# Mutations in a nanobody designed against PqqD

The target was coenzyme PQQ synthesis protein D (PqqD) from Victivallis vadensis.

Target sequence: MKPKLTVMFREEPDRTGFLFDMDSGASVVLNRTGCFLWKLLEAGTPPGELPGRLAEACGGALPPSAAAETEAFLNSLRQGGWIGE

Starting nanobody binder, numbered sequentially along the chain: QVQLQESGGGLVQAGGSLRLSCAASEHISGLFAMGWFRQAPGKEREFVAAIRVSDGRTYYADSVKGRFTISRDNAKRTQYLQMSSLKPEDTAVYYCAALAPPPGGRRYDMRNYWGQGTQVTVSS

The predicted pose of the binder on its target:
Amino acid sequence: MKPKLTVMFREEPDRTGFLFDMDSGASVVLNRTGCFLWKLLEAGTPPGELPGRLAEACGGALPPSAAAETEAFLNSLRQGGWIGE
Amino acid sequence: QVQLQESGGGLVQAGGSLRLSCAASEHISGLFAMGWFRQAPGKEREFVAAIRVSDGRTYYADSVKGRFTISRDNAKRTQYLQMSSLKPEDTAVYYCAALAPPPGGRRYDMRNYWGQGTQVTVSS
């Protein structure tokens, strides 16, 4: 699973950001967690490692729902057309 | 109004090279990325290459990796696509694109700006 090649990411100083697709013109806003996870996907991080990487970034204090929230985020990316093959 | 102008297209034999240029007529406020798409007769437009303005990161379609190189001269507001080892399958109209918000637009209100296209024909 990796970002679609036409998708550009911009992070703002407050660590939120957005995605923009050069082909379709679509855009979506990402919160801080979304930006963190997106950068990992851009770097080639396997999706199964994402909850663990999020936990590391939070100092090991991961909310009980973190795996479910990560999966929901990945599903929203797929449904929105942000993921390539 | 900002206009994008492509140049450098033409007829070339397979194995040859061409360099496409794309110049903006004026400064584009908030320019985020520039790139190239192409469309062959009877086919959908496809992505070729892009460069992100903030850090110069480049992106390539798999079909052109290792053969095409995108670059940008910020002082001239010009981007280039160096095409090498050209194949008949590369025959298409090549469109320059720019991504920026409209004047006064919100940060998520990005727009595509397109050039008129330049024909590249690769003969066998």

All structures and binding outcomes were predicted by computation, and none was measured.

Design 1. The binder mutations were Ala33 to Thr, Leu99 to Ala and Arg111 to His. Ala33 had packed against target Met8, Leu99 against target Phe20 and Met22, and Arg111 had grazed Phe20. Predicted binding held, and the starting design remained the running best. His111 still grazed Phe20, while Ala99 lost Met22 and Thr33 gained it, possibly an even exchange.

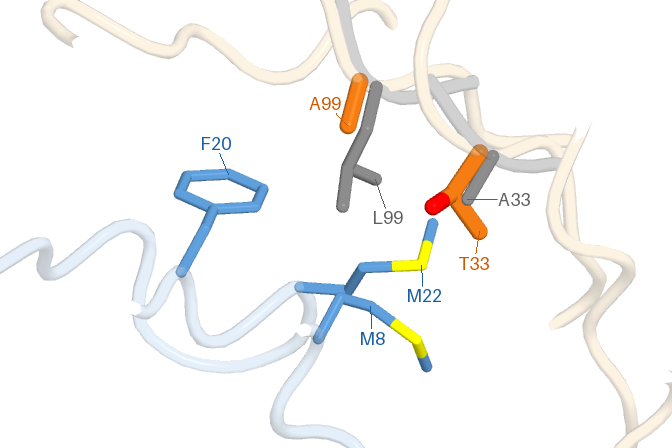
Leu99 to Ala and Ala33 to Thr with target Met8, Phe20 and Met22, showing old side chains in gray, new ones in orange and target residues in blue. In every panel, a dashed line is a polar contact in that particular model; the discussion ignores those that don't recur across predictions.

Design 2. Binder Phe32, which lay against target Met8 and Arg10, was mutated to Asp, along with Met34 to Phe and Leu99 to Arg. Met34 had only brushed target Met22, whereas Leu99 packed there and on Phe20. The changes impaired predicted binding and were dropped. No reliable pose emerged, perhaps because two charges had entered largely nonpolar contacts.

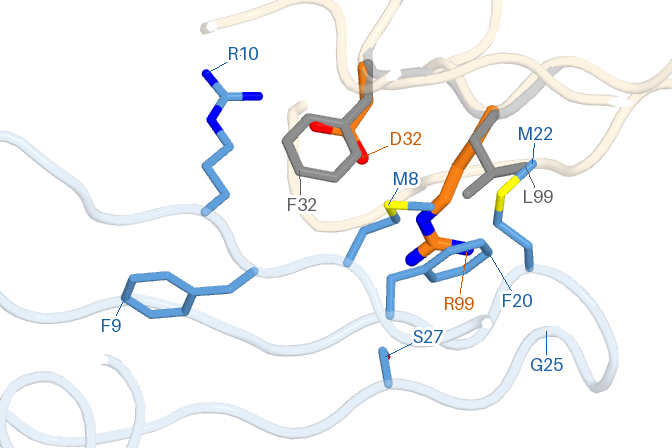
Leu99 to Arg and Phe32 to Asp, overlaid on the earlier pose, near target Met8, Arg10, Phe20 and Met22.

Design 3. Binder Ala50, in CDR2 against target Met22, was mutated to Asp. The modelled grip loosened, and Ala50 was retained. The variant could not be placed with confidence. A larger, charged side chain probably fitted poorly beside the methionine.

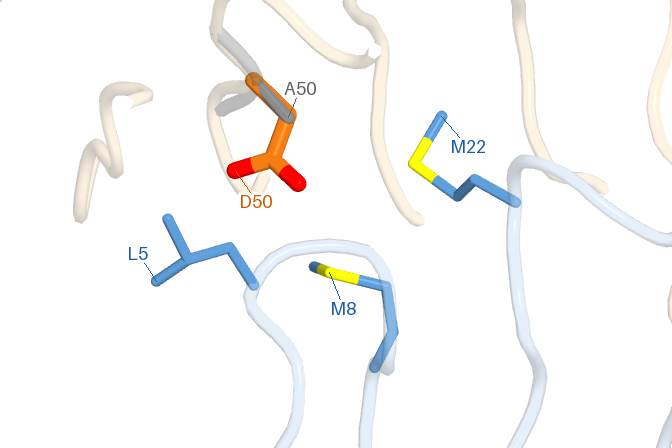
Ala50 to Asp near target Leu5, Met8 and Met22.

Design 4. Binder Ala97, at the base of CDR3 and without stable target contact, was mutated to Val. The complex was predicted to be much tighter, and this became the running best. Val97 only grazed target Met22, too little to explain the gain. It may have steadied the loop.

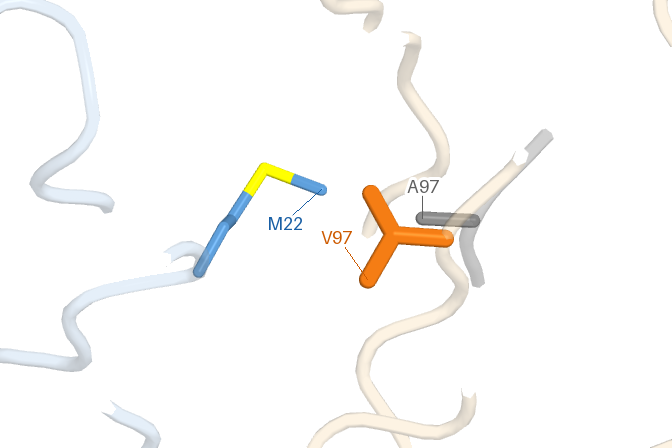
Ala97 to Val near target Met22.

Design 5. Binder Tyr59, in CDR2 against target Met8, was mutated to His. This form was predicted to perform on a par with the running best and was not adopted. His59 left Met8 and lightly touched target Leu5, suggesting that the tyrosine's packing was dispensable.

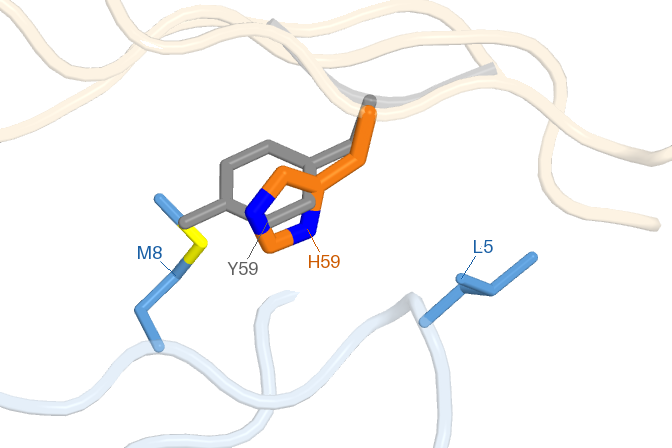
Tyr59 to His near target Leu5 and Met8.

Design 6. Binder Tyr108, a CDR3 residue resting on target Phe18, was mutated to Ser. Computed binding stayed about the same, so the running best stood. Ser108 still reached Phe18, although binder Ala33 lost target Met8. An aromatic ring appeared unnecessary at position 108.

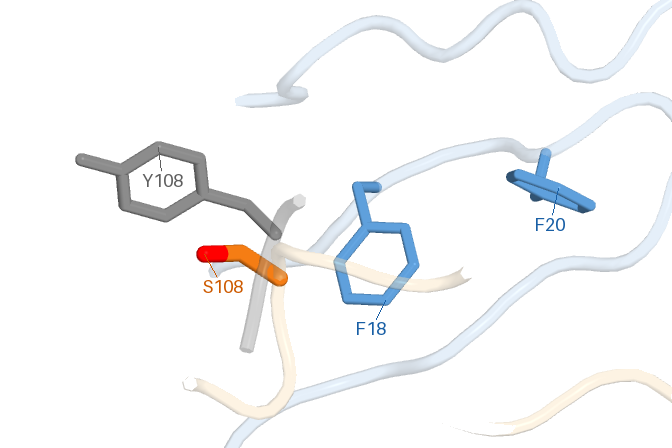
Tyr108 to Ser near target Phe18 and Phe20.

Design 7. The binder mutations were Phe32 to Trp, Ala50 to Leu and Tyr108 to Phe. On the target, Phe32 had covered Met8, Phe9 and Arg10, Ala50 had met Met22, and Tyr108 had met Phe18. The set severely impaired predicted binding and was discarded. No dependable pose was obtained. Added bulk at 32 or 50 may have crowded the interface, but neither mutation was tested alone.

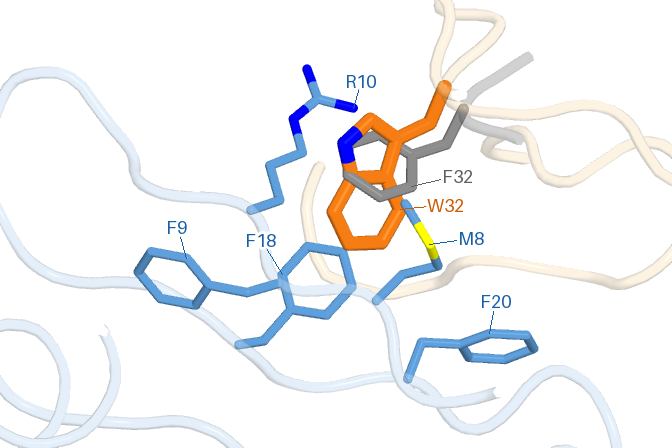
Phe32 to Trp near target Met8, Phe9 and Arg10.

Design 8. Three CDR3 mutations were combined: Val97 to Ala, Ala100 to Gly and Met110 to Phe. Val97 had brushed target Met22, Ala100 had no lasting contact, and Met110 packed on target Phe20. The predicted grip weakened, and the set was dropped. Phe110 added target Phe18, binder Asn112 gained Phe20, and the other two positions contacted the target as before. Reversing the mutation of design 4 plausibly outweighed the extra packing.

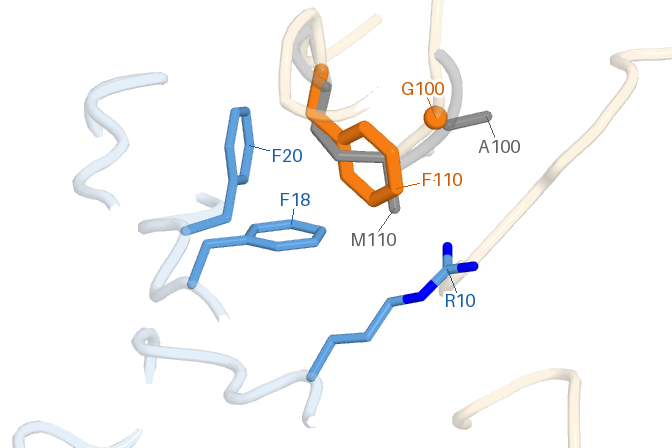
Met110 to Phe and Ala100 to Gly near target Arg10, Phe18 and Phe20.

Design 9. The binder mutations were Phe32 to Leu, Tyr59 to His and Leu99 to Val. All three old residues had touched target Met8, with Phe32 also on Phe9 and Arg10, and Leu99 on Phe20 and Met22. The modelled complex was tighter and became the running best. Leu32 kept Met8 and Arg10, and Val99 kept Phe20 and Met22. His59 packed on target Leu5 and Met8 and hydrogen-bonded to the Leu5 backbone, while binder Met110 gained target Phe18 and Asn112 gained Phe20. Since His59 alone had been neutral, the smaller side chains may have helped the surfaces settle together.

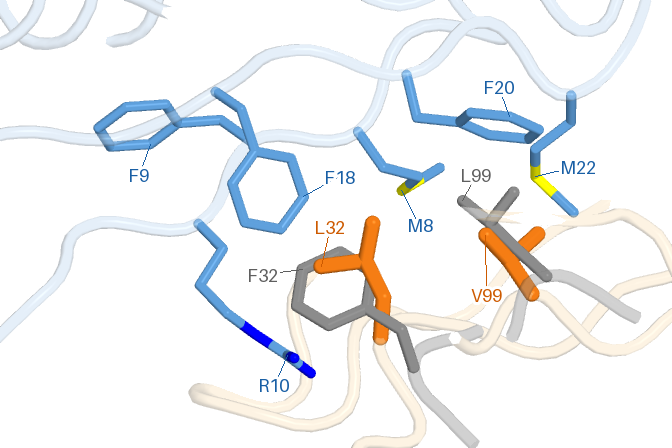
Phe32 to Leu and Leu99 to Val near target Met8, Arg10, Phe20 and Met22.

Design 10. Binder Asn112, in CDR3, was mutated to Lys. It had packed on target Phe20 and hydrogen-bonded to the Met22 backbone. This form was predicted to outperform the running best and replaced it. Lys112 kept both interactions, adding packing on Met22 and a hydrogen bond to the target Asp23 backbone. Its longer aliphatic stem probably suited this nonpolar patch.

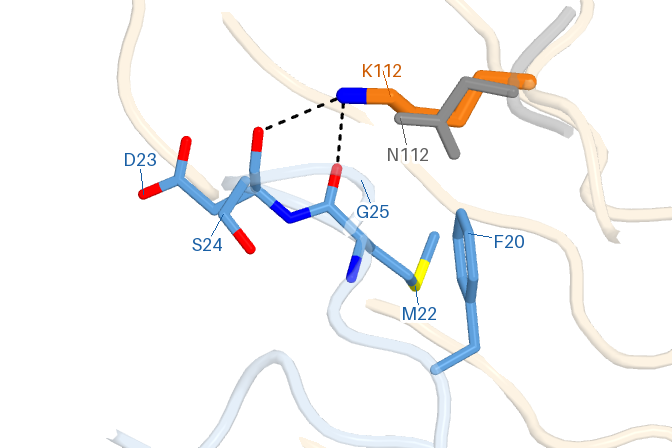
Asn112 to Lys near target Phe20, Met22 and Asp23.

Design 11. The binder mutations were Arg52 to Ile, Arg57 to Ile and Arg107 to His. Arg52 had packed on target Met8 and formed a salt bridge with Glu42. Arg57 had lain against Glu42 and hydrogen-bonded to its backbone, and Arg107 had packed and paired with target Glu12. Predicted binding worsened sharply, and the arginines were retained. Ile52 kept only Met8, Ile57 disengaged, and His107 merely grazed target Arg10, Glu12 and Phe18. Losing both salt bridges was the likely cause, despite some new packing elsewhere.

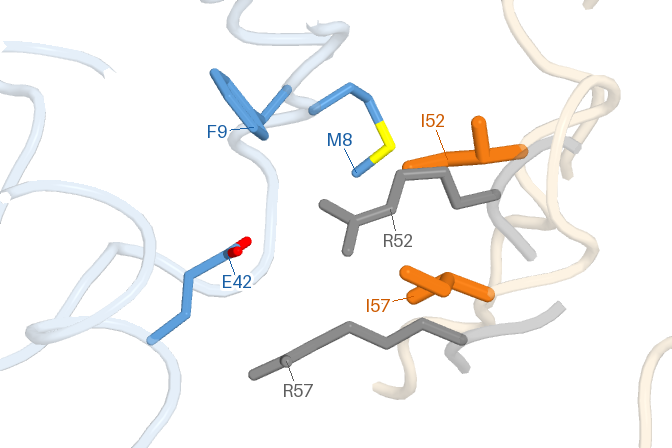
Arg52 to Ile and Arg57 to Ile near target Met8, Phe9 and Glu42.

Design 12. Binder Tyr108, still against target Phe18, was mutated to Thr. The change left computed binding essentially unaltered and was not carried forward. Like serine, threonine preserved the Phe18 contact, again suggesting a tolerant position.

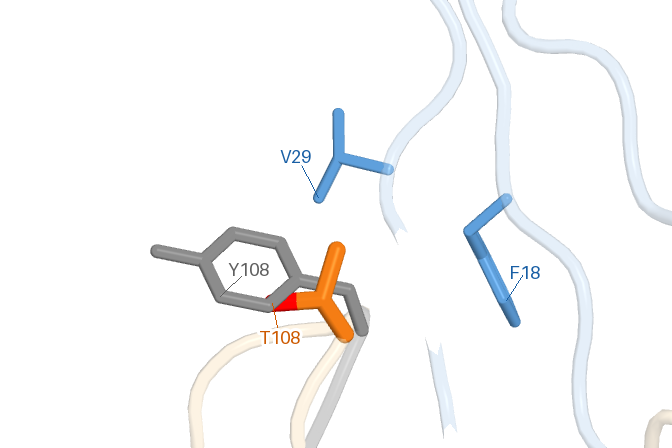
Tyr108 to Thr near target Phe18 and Val29.

Design 13. The binder mutations were Arg57 to Ser, Val99 to Ile and Arg107 to Met. The arginines had engaged target Glu42 and Glu12, respectively, and Val99 had packed on target Phe20 and Met22. The modelled grip loosened, so the running best stood. Ile99 kept its partners, but Ser57 lost contact and Met107 only brushed Glu12 and Phe18. Binder His59 also lost packing on target Leu5, and Lys112 on Met22. As in design 11, losing the glutamate contacts probably contributed.

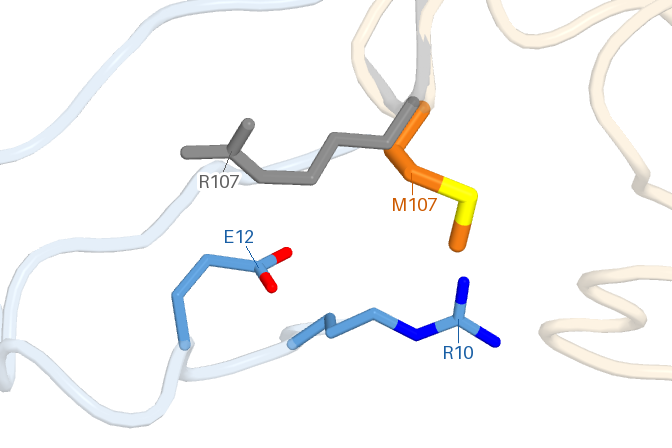
Arg107 to Met near target Arg10 and Glu12.

Design 14. The binder mutations were Gly30 to Ala, Tyr108 to Arg and Lys112 to Val. The Gly30 backbone had hydrogen-bonded to target Arg10, and Tyr108 had rested on target Phe18. Lys112 had packed on target Phe20 and Met22 and bonded to the Met22 and Asp23 backbones. The complex was predicted to be tighter and became the running best. Ala30 kept its bond, and Arg108 kept Phe18 while adding a hydrogen bond to target Thr16. Val112 retained the packing without either hydrogen bond, and binder Arg107 lost packing on target Glu12. The Thr16 bond and a compact nonpolar residue at 112 may both have helped.

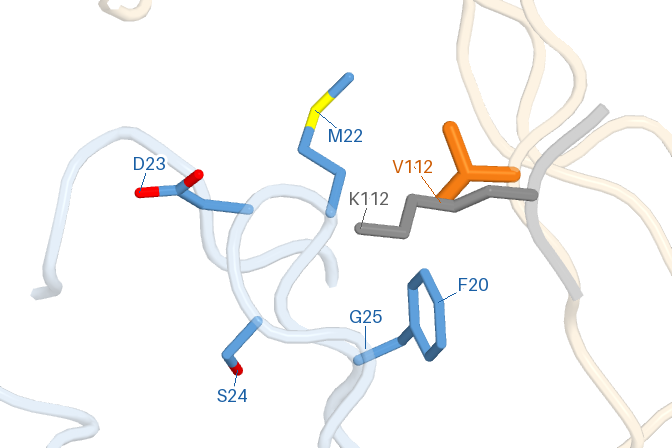
Lys112 to Val near target Phe20, Met22 and Asp23.

Design 15. Binder Ala33, in CDR1 against target Met8, was mutated to Arg. This form was predicted to perform far worse than the running best and was discarded. Arg33 still touched Met8, but the binder's Ala30 and Leu31 backbones lost their bonds to target Arg10, and Ala50 lost target Met22. Framework Phe37 and Arg45 gained contacts with target Thr6 and Asp23, respectively. The long, charged side chain probably displaced CDR1, which threonine in design 1 had apparently not done.

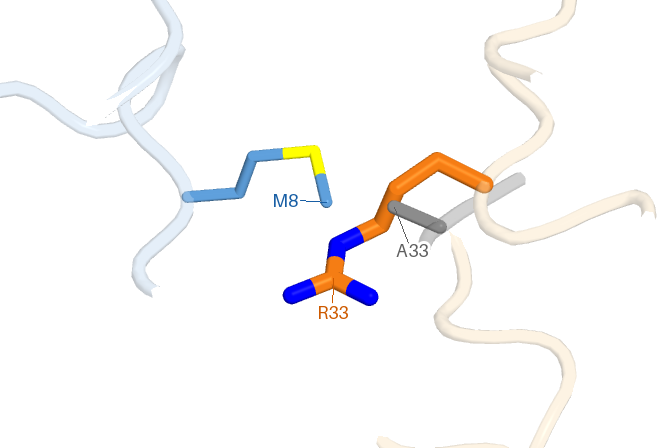
Ala33 to Arg near target Met8.

Design 16. Binder Ala50, against target Met22, was mutated to Asn. Predicted binding worsened, and alanine was kept. Asn50 retained Met22 and hydrogen-bonded to the target Leu5 backbone, while binder His59 lost its own bond there and its packing on target Met8. Together with the Asp and Leu variants, this suggested little room at position 50.

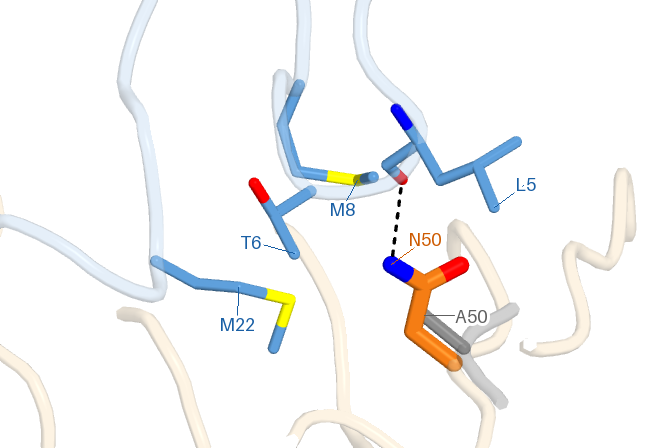
Ala50 to Asn near target Leu5, Thr6, Met8 and Met22.

Design 14 was the best overall, with a confidently modelled interface and much stronger predicted binding than the start. It carried Gly30 to Ala, Phe32 to Leu, Tyr59 to His, Ala97 to Val, Leu99 to Val, Tyr108 to Arg and Asn112 to Val.

Final sequence: QVQLQESGGGLVQAGGSLRLSCAASEHISALLAMGWFRQAPGKEREFVAAIRVSDGRTHYADSVKGRFTISRDNAKRTQYLQMSSLKPEDTAVYYCVAVAPPPGGRRRDMRVYWGQGTQVTVSS

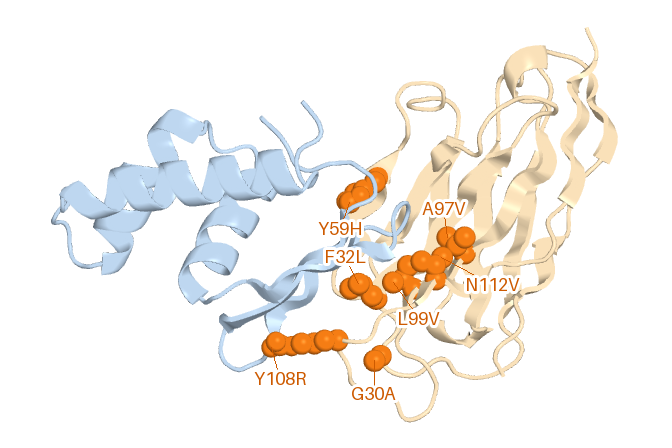
The final complex, with the target in pale blue, the binder in pale orange and side chains differing from the start as orange spheres.

The predictions favored covering target Met8, Phe18, Phe20 and Met22 with small or medium nonpolar side chains: binder Leu32, Ala33, Ala50, Val99, Met110 and Val112. Val97 gave a large predicted gain with minimal contact. Framework Phe37 and Phe47 extended the packing to target Asp23, Leu5 and Thr6.

Around this patch, the models favored binder Arg52 and Arg57 at target Glu42, Arg107 at Glu12 and Arg45 at Asp23. They also retained hydrogen bonds from the binder backbone at 30 and 31 to target Arg10, from His59 to Leu5, and from Arg108 to Thr16, although position 108 was tolerant. They disfavored enlarging Ala50, placing arginine at 33 and removing the arginines facing the glutamates. Charge at 32 or 99 and extra bulk at 32 also appeared unfavorable, but were tested only in combinations.